The target was a betaproteobacterial type II secretion system protein containing a GspB C-terminal domain.

Target sequence: MPTFSELPVPIQQEIPSLSISAHAYSPVPRERLVGINDRVLREGAEAAPGLVLEQITPEGMIMSYKGYRFRRGVR

Starting nanobody, numbered sequentially: QVQLQESGGGLVQAGGSLRLSCAGSGRLSDYFMIAWFRQAPGKEREFVSSIFRESGYKVYRDSVKGRFTIARDNAANAVYLQMNSLKPEDTAVYYCAALDEGGEKFYWGQGTQVTVSS

This is the structural model for those sequences.
């Protein structure tokens, strides 16, 4: 699975900057959350129009945009 | 609305320890998650640790793992952050935060200052 930086440059440019304030992974799926742009998001939520938070992983998250699935770390 | 109040901050030498406490006007065990965040001057607020209500699972940012321990004491209606092996880079205002089940925003405490001198 590609990282964000491995996506086509035009796709990278369409995805807005994300401020990640929290990343809380749990073995219990419904407990998982990330803080993005002052919002608490759970798996399946949209972080921005067309940008879906598919999975929260121990290392970061998997997102999708326009049919591209990619990994994103947490800073 | 819960009112959160942190305590236990202060000045400590590098290598030292502090225990922060978070108290609430309501029952902290009713919240989906209680978390600690911190903010150093000129930096964004960052997640430090959390504990989930149901599972009791604990989360730590990588830089504090093994040094900090979050704990919940329901009888005392408190959540603690035990901070050991403190480093100057741990210097920040520490905030307690609570999240409702299904909630989209944290409820924030007023913060307690932790200063670690070299």

All structures and binding effects here were computed, and none was measured.

## Candidate 1: S55→T and F106→S

The binder's S55, in CDR2, hydrogen-bonded to target E31, and F106, in CDR3, rested on target V40. Compared with the parent sequence, here the starting nanobody, the edits were predicted to reduce affinity greatly. T55 still bonded to E31, but the backbone hydrogen bond disappeared, and S106 left V40. The binder shifted and lost framework bonds to target S19 and S21, possibly for want of the aromatic anchor.

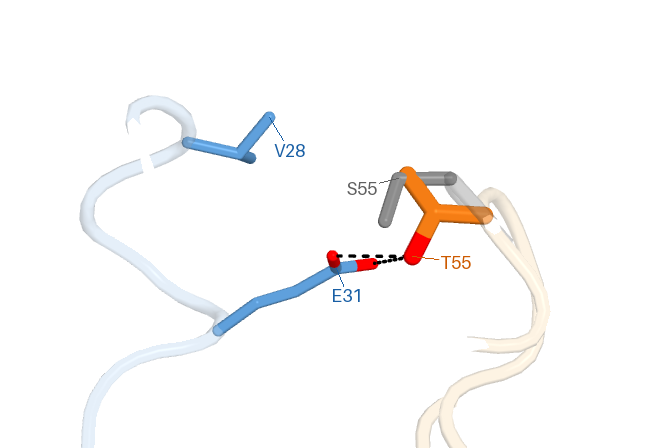
S55→T beside target V28 and E31, with the old side chain gray, the new one orange and target residues blue. Dashes in these pictures mark polar contacts in a single prediction; some don't hold up in repeat predictions, and the text doesn't count them.

## Candidate 2: Y57→F and E104→T

Y57 in CDR2 lay against target S26 and P27, while E104 in CDR3 paired backbones with target V40. The edits yielded a binder expected to grip less firmly than the parent sequence. Both positions kept their contacts, although binder F52 lost target S26. Removing the tyrosine hydroxyl may have unsettled neighboring packing.

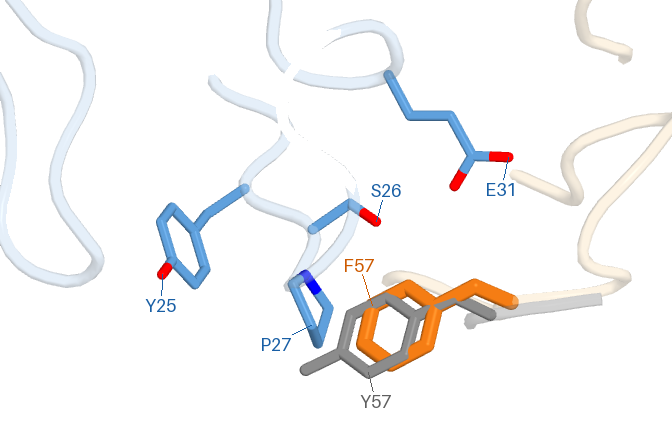
Y57→F with target Y25, S26, P27 and E31.

## Candidate 3: V59→I and E101→Q

V59 in CDR2 touched target A24, and E101 in CDR3 formed a salt bridge with target R30. After the edits, the modelled binder held on far more loosely than the parent sequence. I59 still reached A24, but neutral Q101 lost the bridge. Binder F47 also lost its backbone bond to target S21, and F52 left target S26. Either added bulk or lost charge could have contributed.

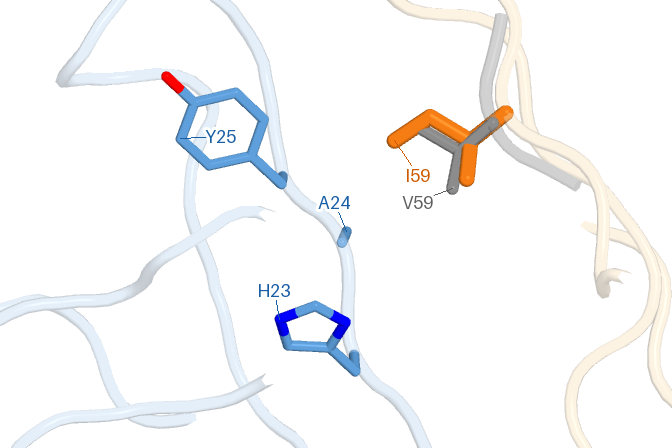
V59→I near target H23, A24 and Y25.

## Candidate 4: S55→N and G102→E

S55 bonded to target E31, and G102 in CDR3 grazed target R42. The edits were predicted to lower affinity sharply relative to the parent sequence. No reliable binding arrangement emerged, so new contacts were unknown. Both loop positions may have needed small residues.

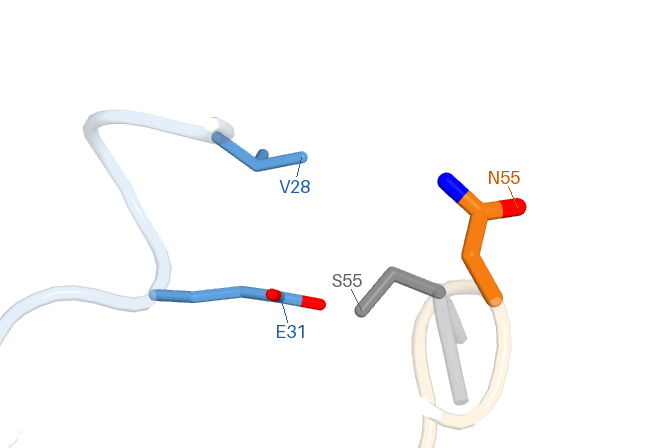
S55→N overlaid on the parent pose, near target V28 and E31.

## Candidate 5: L99→Y and E104→W

Both CDR3 residues met target V40, L99 through packing and E104 through its backbone. The resulting binder had a much weaker computed grip than the parent sequence. Its placement was uncertain, and two large rings may have crowded this part of the target strand.

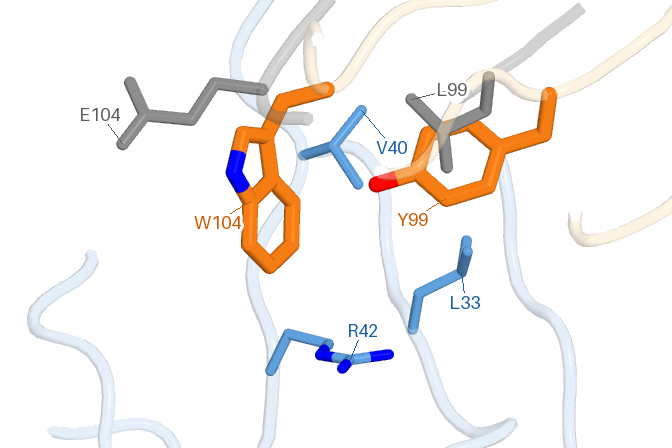
L99→Y and E104→W with target L33, V40 and R42.

## Candidate 6: E54→Y and G102→Y

E54 in CDR2 formed a salt bridge with target R30, while G102 brushed target R42. After the edits, the binder was expected to hold on far more loosely than the parent sequence. It could not be placed reliably. Tyrosine could not replace the charge at 54, a plausible cost, though bulk at 102 may also have mattered.

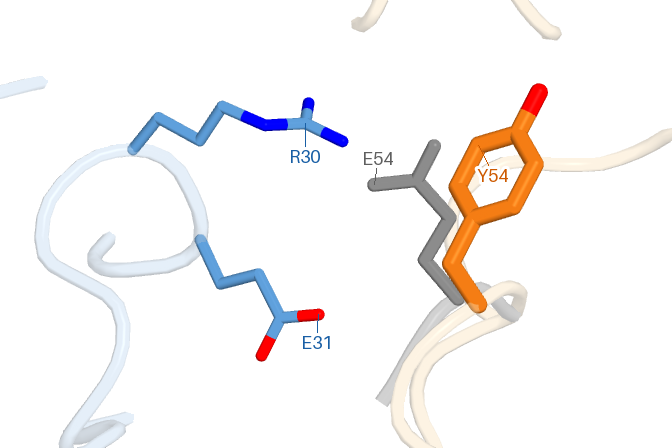
E54→Y overlaid on the parent pose, beside target R30 and E31.

## Candidate 7: S55→N and Y57→W

In CDR2, S55 bonded to target E31 and Y57 covered target S26 and P27. Compared with the parent sequence, the edits were predicted to reduce affinity greatly. The bound geometry was unresolved. Enlarging two nearby side chains perhaps spoiled the loop's fit.

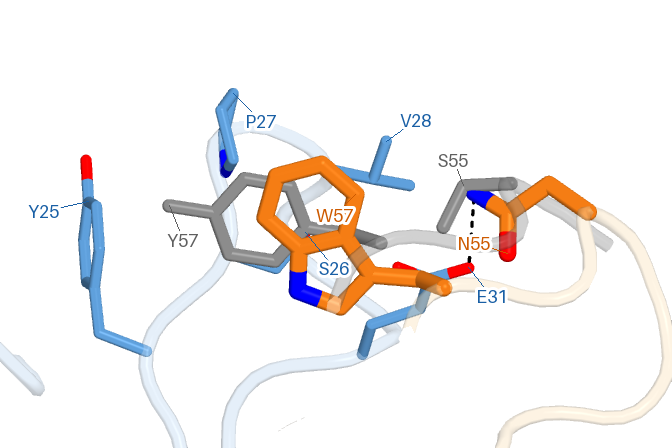
Y57→W and S55→N with target Y25 through V28 and E31.

## Candidate 8: V59→A and G102→E

V59 sat against target A24, and G102 skimmed target R42. The edits yielded a binder modelled to grip much less firmly than the parent sequence. A59 only grazed target Y25, and E102 found no lasting partner, although binder E101 gained a backbone hydrogen bond to R42. Alanine was probably too short to replace valine's packing, and losing glycine may have strained CDR3.

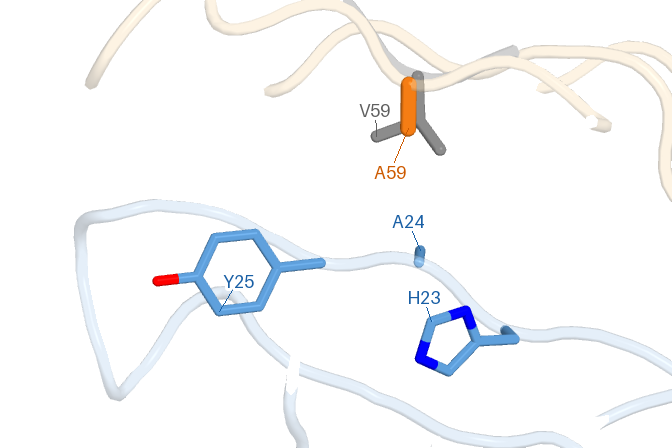
V59→A near target H23, A24 and Y25.

## Candidate 9: V59→I and E104→K

V59 contacted target A24, and E104 shared a backbone bond with target V40. After the edits, the predicted hold was far looser than that of the parent sequence. Both contacts survived, but binder F52 lost target S26, and S55 lost its backbone bond to target E31. F52 lost that contact in both I59 candidates, suggesting that isoleucine disturbed CDR2.

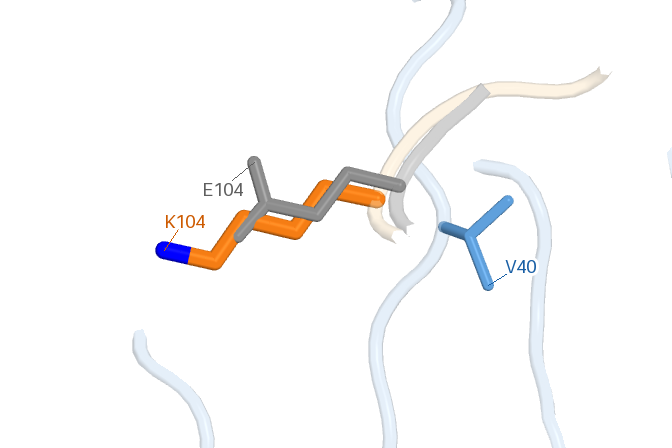
E104→K beside target V40.

## Candidate 10: F32→Y and L99→G

F32 in CDR1 leaned on target E31, and L99 on target V40. The edits were predicted to cut affinity far below that of the parent sequence. No dependable complex emerged. Glycine removed a hydrophobic side chain and may have loosened CDR3, but its effect could not be separated from tyrosine's.

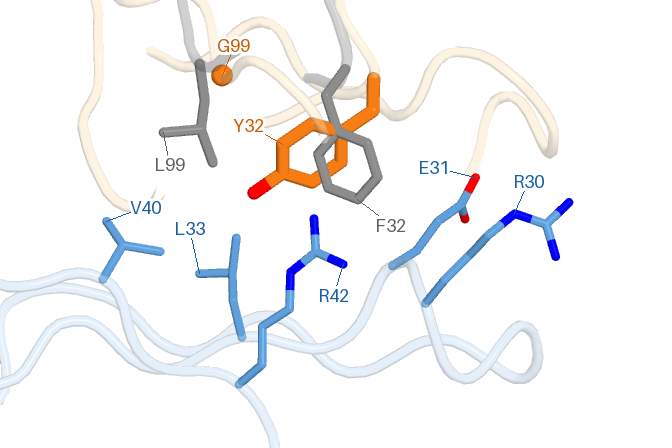
F32→Y and L99→G with target R30, E31, L33, V40 and R42.

## Candidate 11: F52→A and F106→S

F52 in CDR2 lay against target S26 and E31, and F106 against target V40. The edits gave a binder expected to grip far less firmly than the parent sequence. Its orientation was uncertain, probably because removing both rings stripped packing from separate parts of the interface.

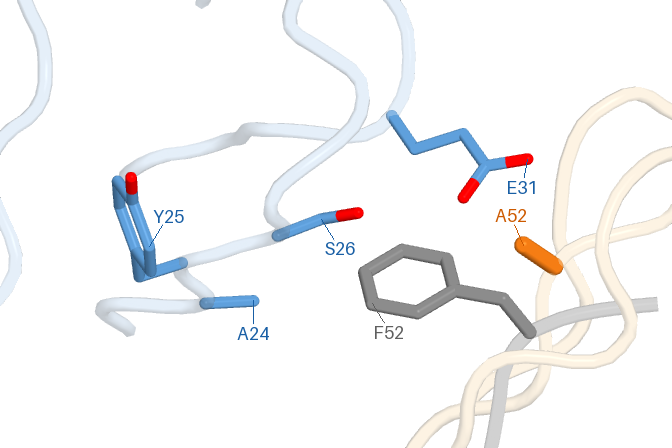
F52→A with target A24, Y25, S26 and E31.

## Candidate 12: E54→D and E104→R

E54 paired with the charge of target R30, and E104 with the backbone of target V40. After the edits, the binder was predicted to hold on more tightly than the parent sequence, and both were carried forward. D54 kept the salt bridge and R104 the backbone bond, though each lay near a like charge, target E31 and R39 respectively. The shorter acid may have fitted better, but the contacts did not explain the gain.

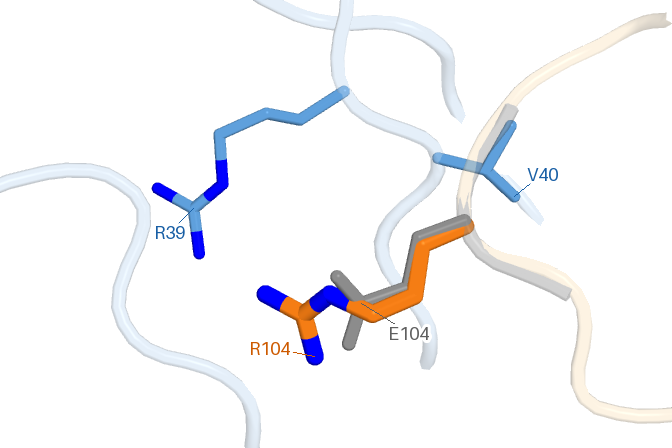
E104→R beside target R39 and V40.

## Candidate 13: D54→K and V59→R

D54 bridged to target R30, and V59 touched target A24. Compared with the new parent sequence, the edits were predicted to reduce affinity greatly. No trustworthy placement was found. Lysine may have repelled R30, while arginine may have been too long and polar for valine's site.

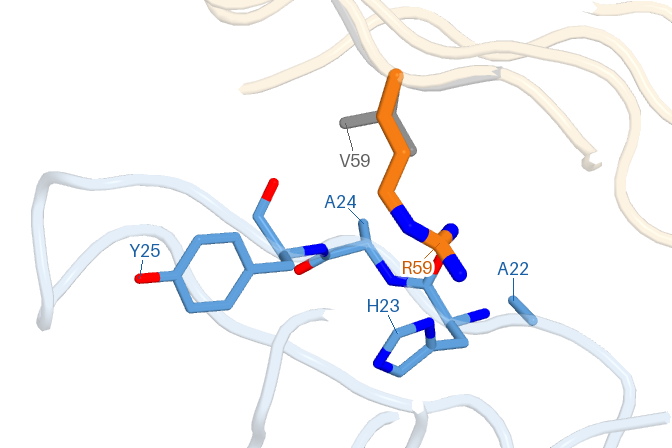
V59→R overlaid on the parent pose, near target A22 through Y25.

## Candidate 14: R104→T and K105→Y

In CDR3, R104 bonded to the backbone of target V40 and sat near target R39, while K105 only brushed target D38 and V40. The edits yielded a binder modelled to grip more firmly than the parent sequence, and both were kept. T104 retained the backbone bond, and Y105 settled against R39. Relief of charge repulsion and new aromatic packing could each have helped. T104 had also appeared in candidate 2, so it did not ensure a gain.

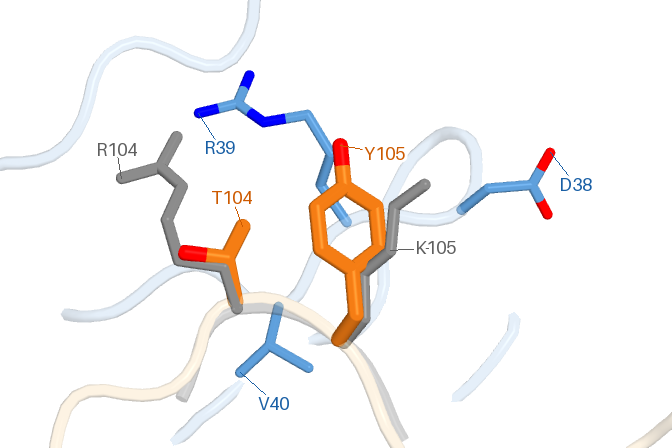
R104→T and K105→Y with target D38, R39 and V40.

## Candidate 15: F52→W and L99→G

F52 contacted target S26 and E31, and L99 met target V40. After the edits, the computed hold was far looser than that of the updated parent sequence. New contacts could not be assigned. Tryptophan may have been too large, but L99→G, shared with candidate 10, could also have explained the loss.

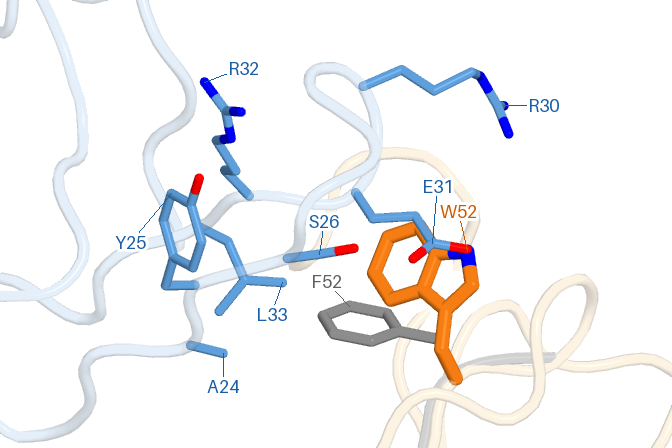
F52→W overlaid on the parent pose, with target A24 through S26 and R30 through L33.

## Candidate 16: F52→L and D100→E

F52 rested on target S26 and E31, while D100 in CDR3 scarcely reached target R42. The edits were predicted to lower affinity sharply relative to the parent sequence. The binding mode was unresolved. Leucine may have been a poor substitute for a flat ring, or the longer acid may have disturbed CDR3.

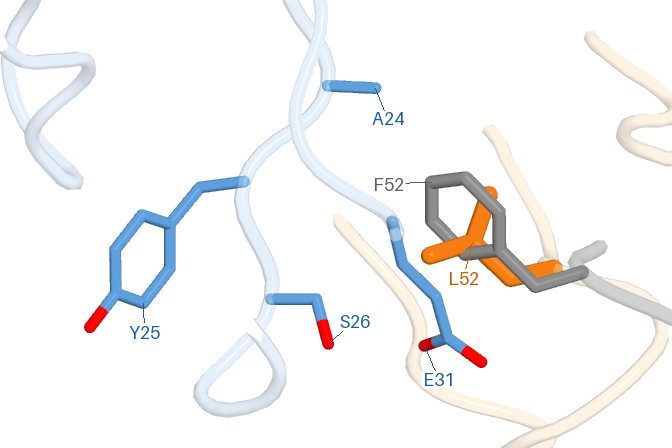
F52→L with target A24, Y25, S26 and E31.

## What the predictions favored

Candidate 14 was the best design, with far stronger predicted binding than the starting nanobody. Its net edits were E54→D, E104→T and K105→Y.

Final sequence: QVQLQESGGGLVQAGGSLRLSCAGSGRLSDYFMIAWFRQAPGKEREFVSSIFRDSGYKVYRDSVKGRFTIARDNAANAVYLQMNSLKPEDTAVYYCAALDEGGTYFYWGQGTQVTVSS

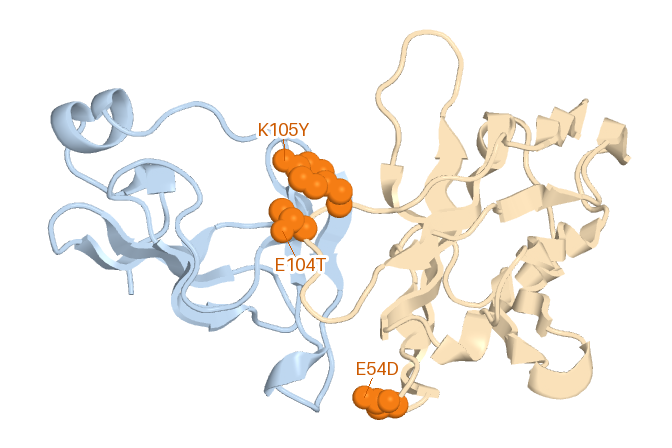
The final complex, with the target pale blue, the binder pale orange and side chains that differ from the start as orange spheres.

Every candidate combined two edits, so preferences at single positions remained inferences. In CDR2, the predictions favored an acid at 54 facing target R30, a small serine at 55 bonding to target E31, F52 and Y57 against the target loop around S26, and a compact valine at 59 on target A24. Binder F32 and M33 added packing on target E31 and L33. Framework residues F37, E44 and F47, never edited, engaged the target stretch containing S19, S21 and A22.

In CDR3, the predictions favored hydrophobic L99 and F106 around target V40, with neutral T104 and aromatic Y105 near target R39. Binder G103 and T104 supplied backbone bonds to target R42 and V40. The initial bridge from binder E101 to target R30 was not among the final contacts.

The predictions disfavored pairs of edits that removed the acid at 54, stripped away hydrophobic anchors, replaced G102 with a large residue, or changed side-chain size at 52, 55, 59 or 99.